Side-chain replacements in a minibinder against a Streptomyces DUF5133 domain-containing protein

The site on this Streptomyces DUF5133 domain-containing protein asks a binder to meet several kinds of chemistry at once. Its helices present leucine, valine and tyrosine side chains close to a mixture of arginines and acidic residues, while its N-terminal loop offers both nonpolar side chains and polar backbone groups. The binder, an 82-residue miniprotein, has to cover the nonpolar surface without leaving buried polar groups unpaired.

Target sequence: MLLPDRNTVDRLLRHYRAQERTVLARPCDLSARRRFEDTAYTLCVLMGERSARAAVRAAERYVTGNRAPARPTLEGLPGA

Starting binder sequence: SPPLSEKNILILVFAKLIIRRLRRAGKATKEALKALKDFMEAVKSGDKEKIRKSFEELEKVLEGNEDVPDYLDIIRSYINKD

Computed backbone of the complex, before any changes:
Amino acid sequence: MLLPDRNTVDRLLRHYRAQERTVLARPCDLSARRRFEDTAYTLCVLMGERSARAAVRAAERYVTGNRAPARPTLEGLPGA
Amino acid sequence: SPPLSEKNILILVFAKLIIRRLRRAGKATKEALKALKDFMEAVKSGDKEKIRKSFEELEKVLEGNEDVPDYLDIIRSYINKD
């Protein structure tokens, strides 16, 4: 089983949360939205989840605990 | 040729995402695309020395780029997982 680096996942979560705030503050900024969507997609791939919400929850549990993520896969990834 | 590991498949996914992000930002220069193509070929070959050397070149070409540092970090972490 290939486990993602916890520090990398933690950094992506921080990016996700900051980018979410930027998109909410500047809803017409396409560049900010694309970065946010790309970070969400990255978390989906690393956590083996099909939605951003599920991926973020899995990443949060992974960073704070010892729970292994679902196996990384390209199948069923969102919005690709 | 050796079979692609799950790790190397994931590395290729993130390399393709770098290309997409650079194109969307208007920063997909000939130098960046060549470095990415060379890196992806090295990854497909499975040759660890070629992978390391081509990744170092890719990092140099993309030095200071603000669009893809998270993808480079992910790839670096997987390369180092030997």

All structures and binding effects described here are computed predictions, and none comes from experiment. Replacements are always in the binder, and each design is built on and compared with the running best, initially the starting sequence.

Design 1. Predicted affinity after Leu10Asn/Lys81Gln stands far above that of the starting binder. In helix 1, Leu10 rests against target Pro72, whereas Asn10 contacts target Met1 and hydrogen-bonds to the backbone of Leu2. Near the binder's C terminus, Gln81 keeps the lysine's hydrogen bond to the backbone of target Leu3 but gives up its packing there. Binder Glu6 also gains a bond to the target Leu2 backbone. Better polar pairing with this loop may explain the gain, although neither replacement is isolated. Both are carried forward.

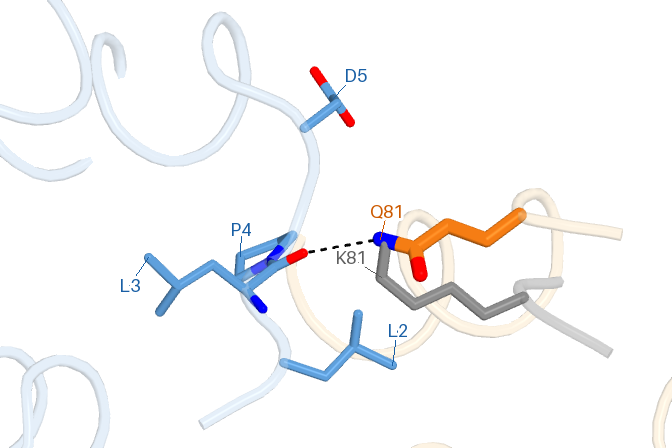
Lys81Gln beside target Leu2, Leu3, Pro4 and Asp5, with the old side chain in gray, the new one in orange and target residues in blue. Only one of the repeated predictions is pictured each time, with dashes for its possible hydrogen bonds; a bond that most other predictions lack is treated as absent in the text.

Design 2. Ile74Met is expected to weaken binding greatly. In helix 4, Ile74 lightly contacts target Pro4, Thr8, Leu12 and Thr42. Methionine settles against Thr8, and binder Glu6 and Asn10 lose their hydrogen bonds to target Leu2. The longer, unbranched chain may fit poorly enough to disturb the hold on the loop. Ile74 stays.

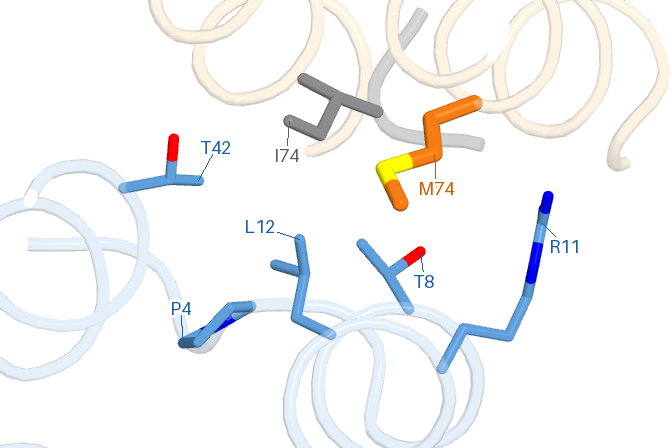
Ile74Met among target Pro4, Thr8, Arg11, Leu12 and Thr42.

Design 3. The Arg21Phe variant should bind the target more tightly than the running best. Arg21, in helix 1, forms a salt bridge with target Asp38 but lies near the like charge of target Arg34. Phenylalanine lies against target Asp38 and Tyr41, and binder Leu17 gains contact with target Val45. Aromatic packing and relief of repulsion plausibly outweigh the lost salt bridge. Phe21 is carried forward.

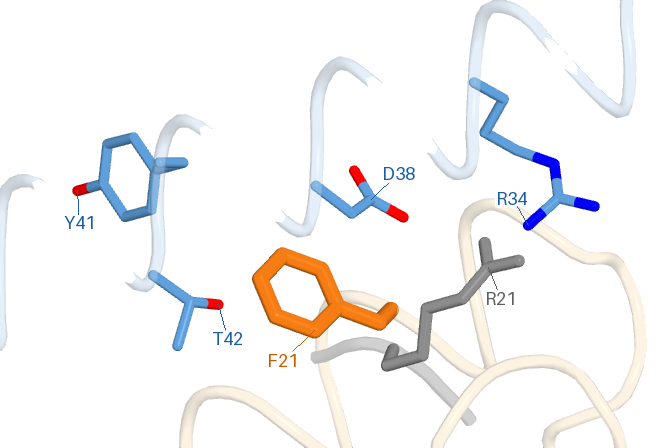
Arg21Phe with target Arg34, Asp38, Tyr41 and Thr42.

Design 4. The Tyr71Val variant is predicted to engage the target more strongly than the running best does. Tyr71, in helix 4, hydrogen-bonds to the side chain and backbone of target Thr39 and leans on Thr42, which valine only grazes. These losses do not explain the gain, though a smaller residue may let the helix seat more easily. Val71 is carried forward.

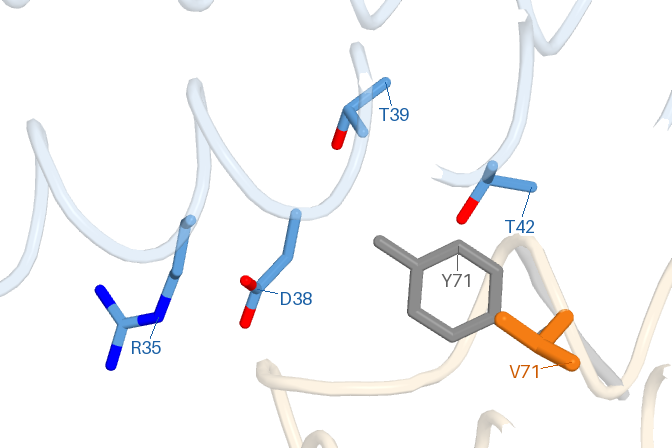
Tyr71Val with target Arg35, Asp38, Thr39 and Thr42.

Design 5. Computed affinity after Arg20Asn stands about level with that of the running best. Arg20, in helix 1, lies against target Tyr41, while the shorter asparagine makes no lasting contact. The loss may matter little because binder Leu17 and Phe21 also cover that ring. Arg20 is retained.

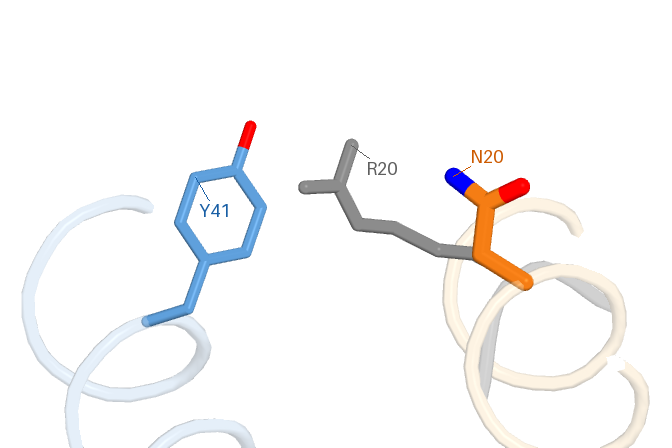
Arg20Asn beside target Tyr41.

Design 6. Phe14Val/Asp67Phe is expected to weaken binding. Phe14, in helix 1, spans target Met1, Val45 and Leu46, whereas valine scarcely reaches Met1. In a binder loop, Asp67 forms salt bridges with target Arg34 and Arg35, which phenylalanine exchanges for a glancing contact with Arg34. Nonpolar burial and charge pairing are lost together, so either could be responsible. Neither replacement is kept.

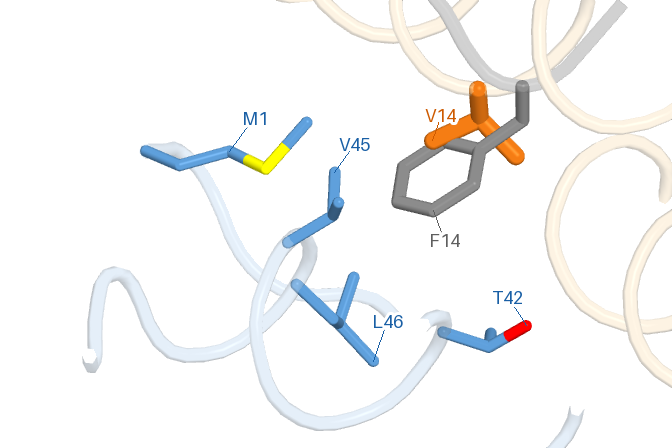
Phe14Val with target Met1, Thr42, Val45 and Leu46.

Design 7. The Asp67Tyr/Asp70Pro variant should bind less tightly than the running best. Tyr67 lies along target Arg34 and Arg35 but cannot balance their charge. In helix 4, Asp70 contacts target Leu12 and hydrogen-bonds to His15, while proline keeps only packing against His15. Binder Asn10 and Phe14 also leave target Met1. The lost polar pairs are a likely cause, but this design cannot apportion the effect. It is set aside.

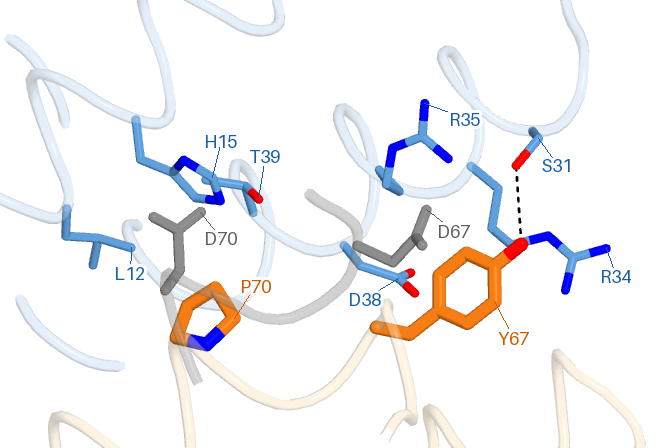
Asp67Tyr/Asp70Pro with target residues including Leu12, His15, Arg34 and Arg35.

Design 8. As modelled, the Glu6Phe variant engages the target about as strongly as the running best does. Glu6, in helix 1, touches target Leu2 and hydrogen-bonds to its backbone, whereas phenylalanine finds no stable partner. That bond appears dispensable, perhaps because binder Asn10 and Tyr78 also hold the same residue. Glu6 stays.

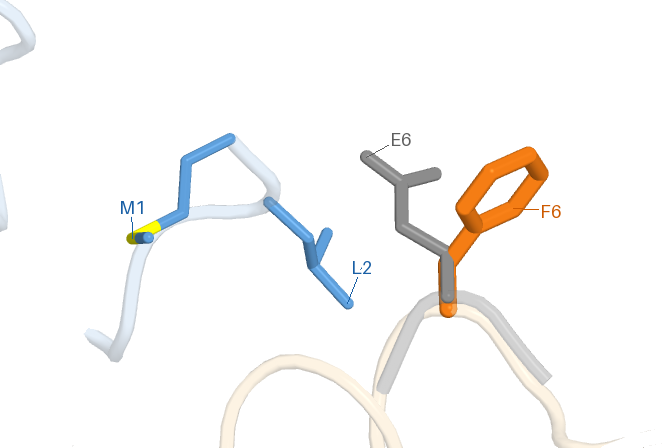
Glu6Phe beside target Met1 and Leu2.

Design 9. Predicted affinity after Glu66Arg is roughly level with that of the running best. Both side chains at this loop position only brush target Arg35, which suggests that the position is too peripheral for a charge reversal to matter. The replacement is not adopted.

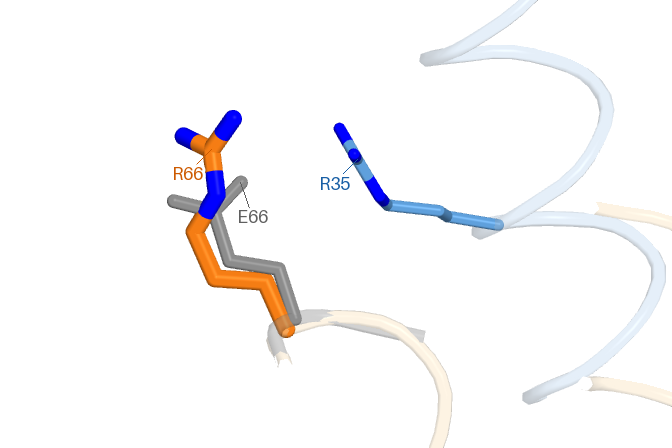
Glu66Arg beside target Arg35.

Design 10. Ile74Leu is expected to leave binding essentially as is. Leucine turns light contacts with target Pro4, Leu12 and Leu46 into closer packing, while binder Ser77 loses its contact with target Pro4. A branched nonpolar side chain of the same volume seems to suit this space equally well. Ile74 is retained.

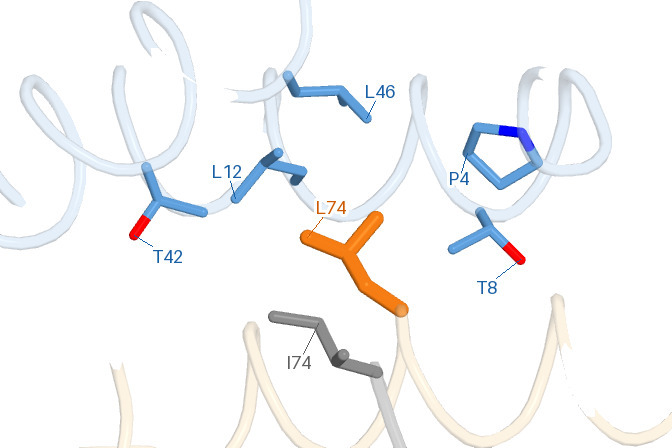
Ile74Leu among target Pro4, Thr8, Leu12, Thr42 and Leu46.

Design 11. The Asp67Tyr variant should bind less tightly than the running best. The salt bridges to target Arg34 and Arg35 disappear, and tyrosine makes no persistent contact. The pose also shifts, with binder Asn10 leaving target Met1 and Leu2 for Pro72. This replacement thus carries a predicted cost even without the proline of design 7, probably because the carboxylate helps anchor the binder. Asp67 stays.

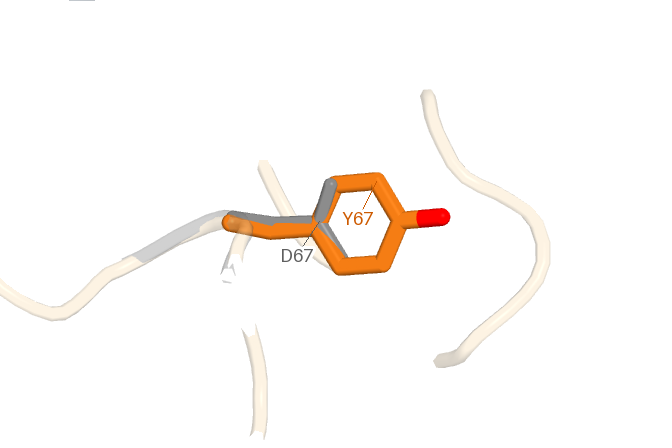
Asp67Tyr, with the old binder laid onto the new pose and no target residue near enough to draw.

Design 12. The Tyr78Phe variant is computed to engage the target about as strongly as the running best does. Either ring in helix 4 covers target Leu2, Leu3 and Pro4. Removing the hydroxyl ends its hydrogen bond to the Leu2 backbone, and binder Asn10 loses its bond there too. Ring packing therefore seems more important than the hydroxyl. Tyr78 is retained.

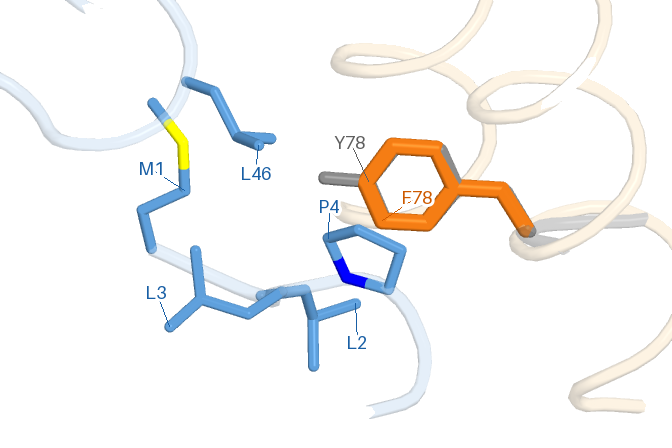
Tyr78Phe with target Met1, Leu2, Leu3, Pro4 and Leu46.

Design 13. Modelled affinity after Asp70Thr stands about level with that of the running best. Threonine preserves the contacts with target Leu12 and His15 but not the hydrogen bond to His15, suggesting that neither this bond nor the negative charge is essential. Asp70 stays.

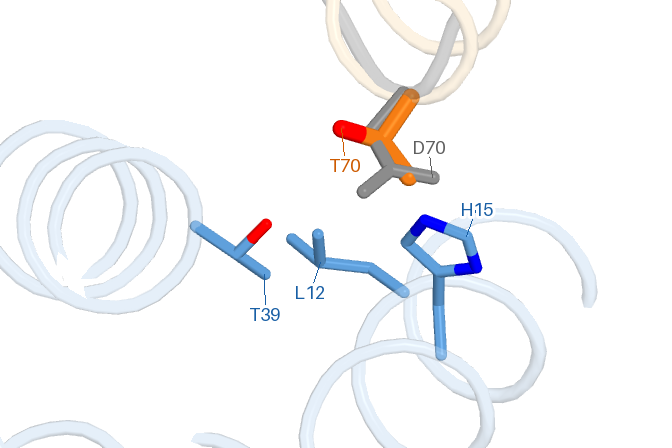
Asp70Thr with target Leu12, His15 and Thr39.

Design 14. Glu66Asp is expected to leave binding much as it is. The shorter acid, like glutamate, makes only marginal contact with target Arg35, consistent with a loop position at the edge of the interface. The running best is unchanged.

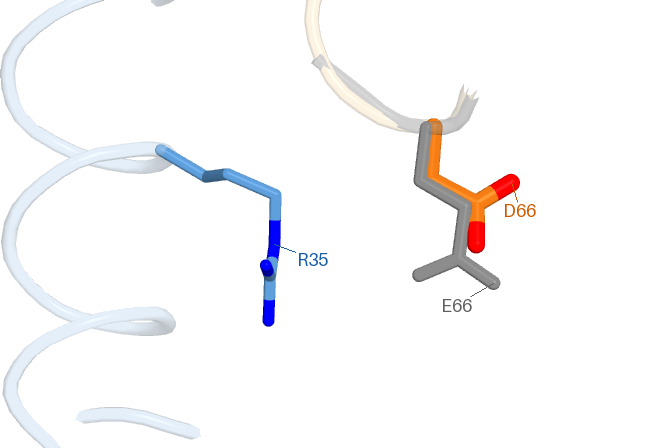
Glu66Asp beside target Arg35.

Design 15. The Asp67Gly variant should bind less tightly than the running best. Glycine offers nothing in place of the salt bridges to target Arg34 and Arg35, and binder Asn10 and Phe14 exchange target Met1 for Pro72. Since both a tiny and a bulky residue fare worse here, the missing charge is a likelier cause than crowding. Asp67 is retained.

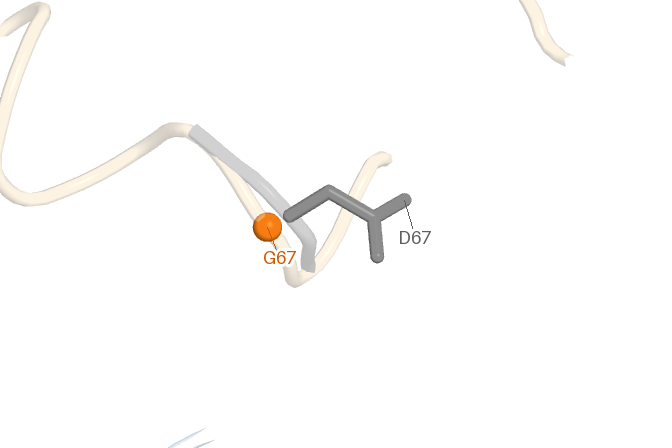
Asp67Gly, with the old binder superposed on the new pose and no target residue close enough to show.

Design 16. The Val71Thr variant is predicted to engage the target about as strongly as the running best does. Threonine resembles valine in shape and likewise only skims target Thr42. Together with design 4, this suggests that small size counts for more than polarity here. Val71 stays.

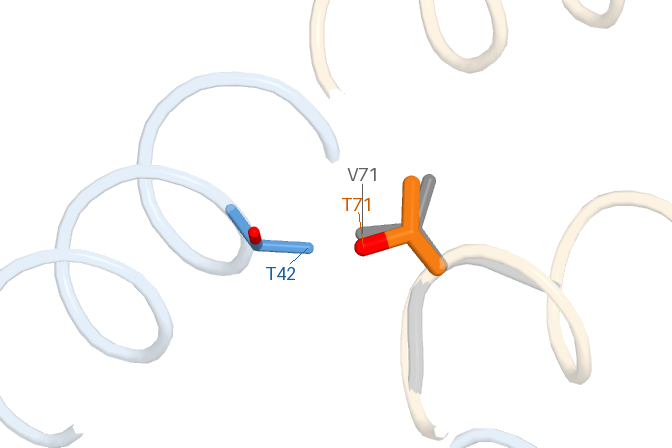
Val71Thr beside target Thr42.

Design 17. Computed affinity after Glu6Trp/Ser77Asp stands below that of the running best. Ser77, in helix 4, contacts target Pro4 and Thr8 and hydrogen-bonds to the backbone and side chain of Asp5. Aspartate bonds to Thr8 instead and brings a like charge close to Asp5. Position 6 moves from target Leu2 to Arg71, and binder Asn10 and Phe14 leave target Met1. Charge repulsion is a plausible cause, but an effect of the tryptophan cannot be excluded. Neither replacement is kept.

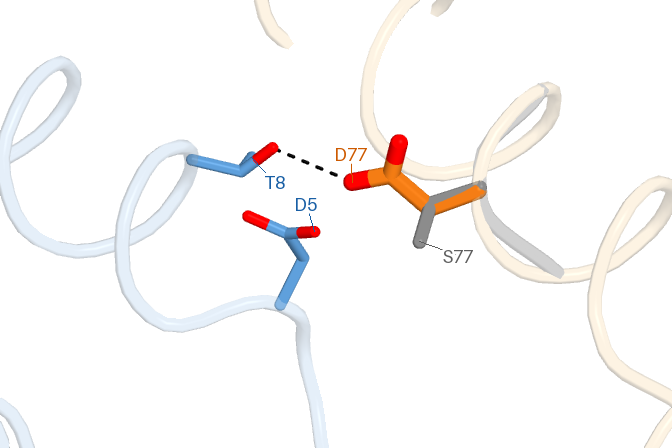
Ser77Asp with target Asp5 and Thr8, the old binder laid onto the new pose.

Design 18. Ile74Asn is expected to weaken binding greatly. Isoleucine's light contacts with target Pro4, Thr8, Leu12, Thr42 and Leu46 give way to packing against Thr8, and binder Glu6 and Asn10 lose their bonds to target Leu2, as with methionine. An amide is probably costly to bury in these largely nonpolar surroundings. Ile74 stays.

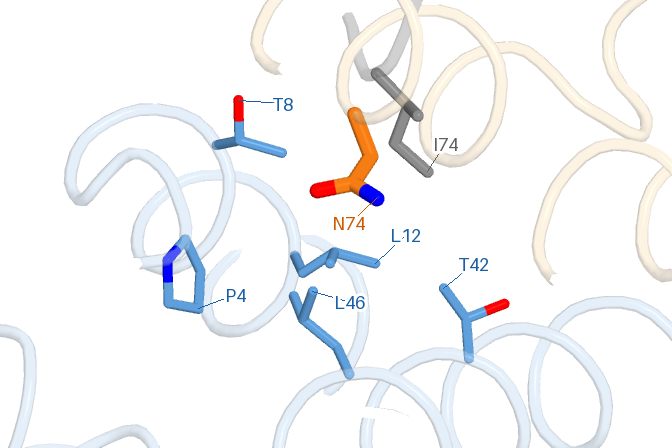
Ile74Asn among target Pro4, Thr8, Leu12, Thr42 and Leu46.

The best overall is design 4, which carries Leu10Asn/Arg21Phe/Tyr71Val/Lys81Gln. It is predicted to bind far better than the starting binder, and its interface is modelled with confidence.

Best binder sequence: SPPLSEKNINILVFAKLIIRFLRRAGKATKEALKALKDFMEAVKSGDKEKIRKSFEELEKVLEGNEDVPDVLDIIRSYINQD

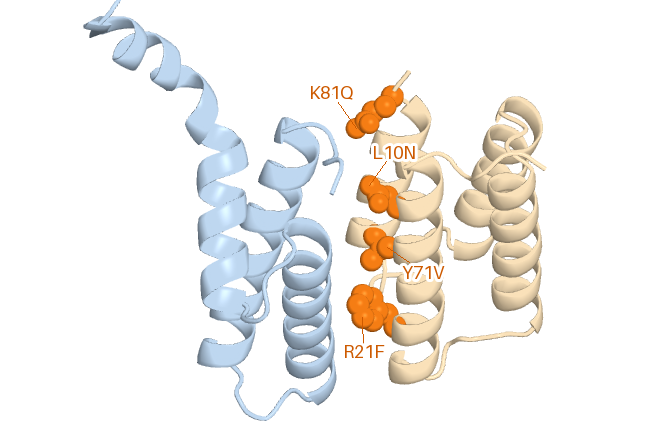
The whole complex, with the target in pale blue, the binder in pale orange and the side chains that differ from the start as orange spheres.

The predictions favor a binder that covers the site with helices 1 and 4 and holds an acidic loop residue, Asp67, against target Arg34 and Arg35. In helix 1, they favor phenylalanine over arginine at position 21, next to target Tyr41. Binder Phe14 covers target Met1, Val45 and Leu46 and appears worth keeping, though it is never replaced alone. Binder Asn10 and Gln81, whose polar contacts reach the backbone of the target's N-terminal loop, are favored as a pair. In helix 4, the preference is for a branched aliphatic residue at 74 (isoleucine or leucine) and a small one at 71 (valine or threonine), with either tyrosine or phenylalanine serving at 78. The salt bridges from binder Arg24 to target Glu37 and Asp38, and from binder Asp73 to target Arg11, are present but untested.

Binder positions 6, 20, 66 and 70 tolerate the single replacements tried, without predicted gain. The predictions weigh most heavily against methionine or asparagine at 74, plainly against removing the charge at 67, and more tentatively against shrinking Phe14 or placing an acid at 77 beside target Asp5.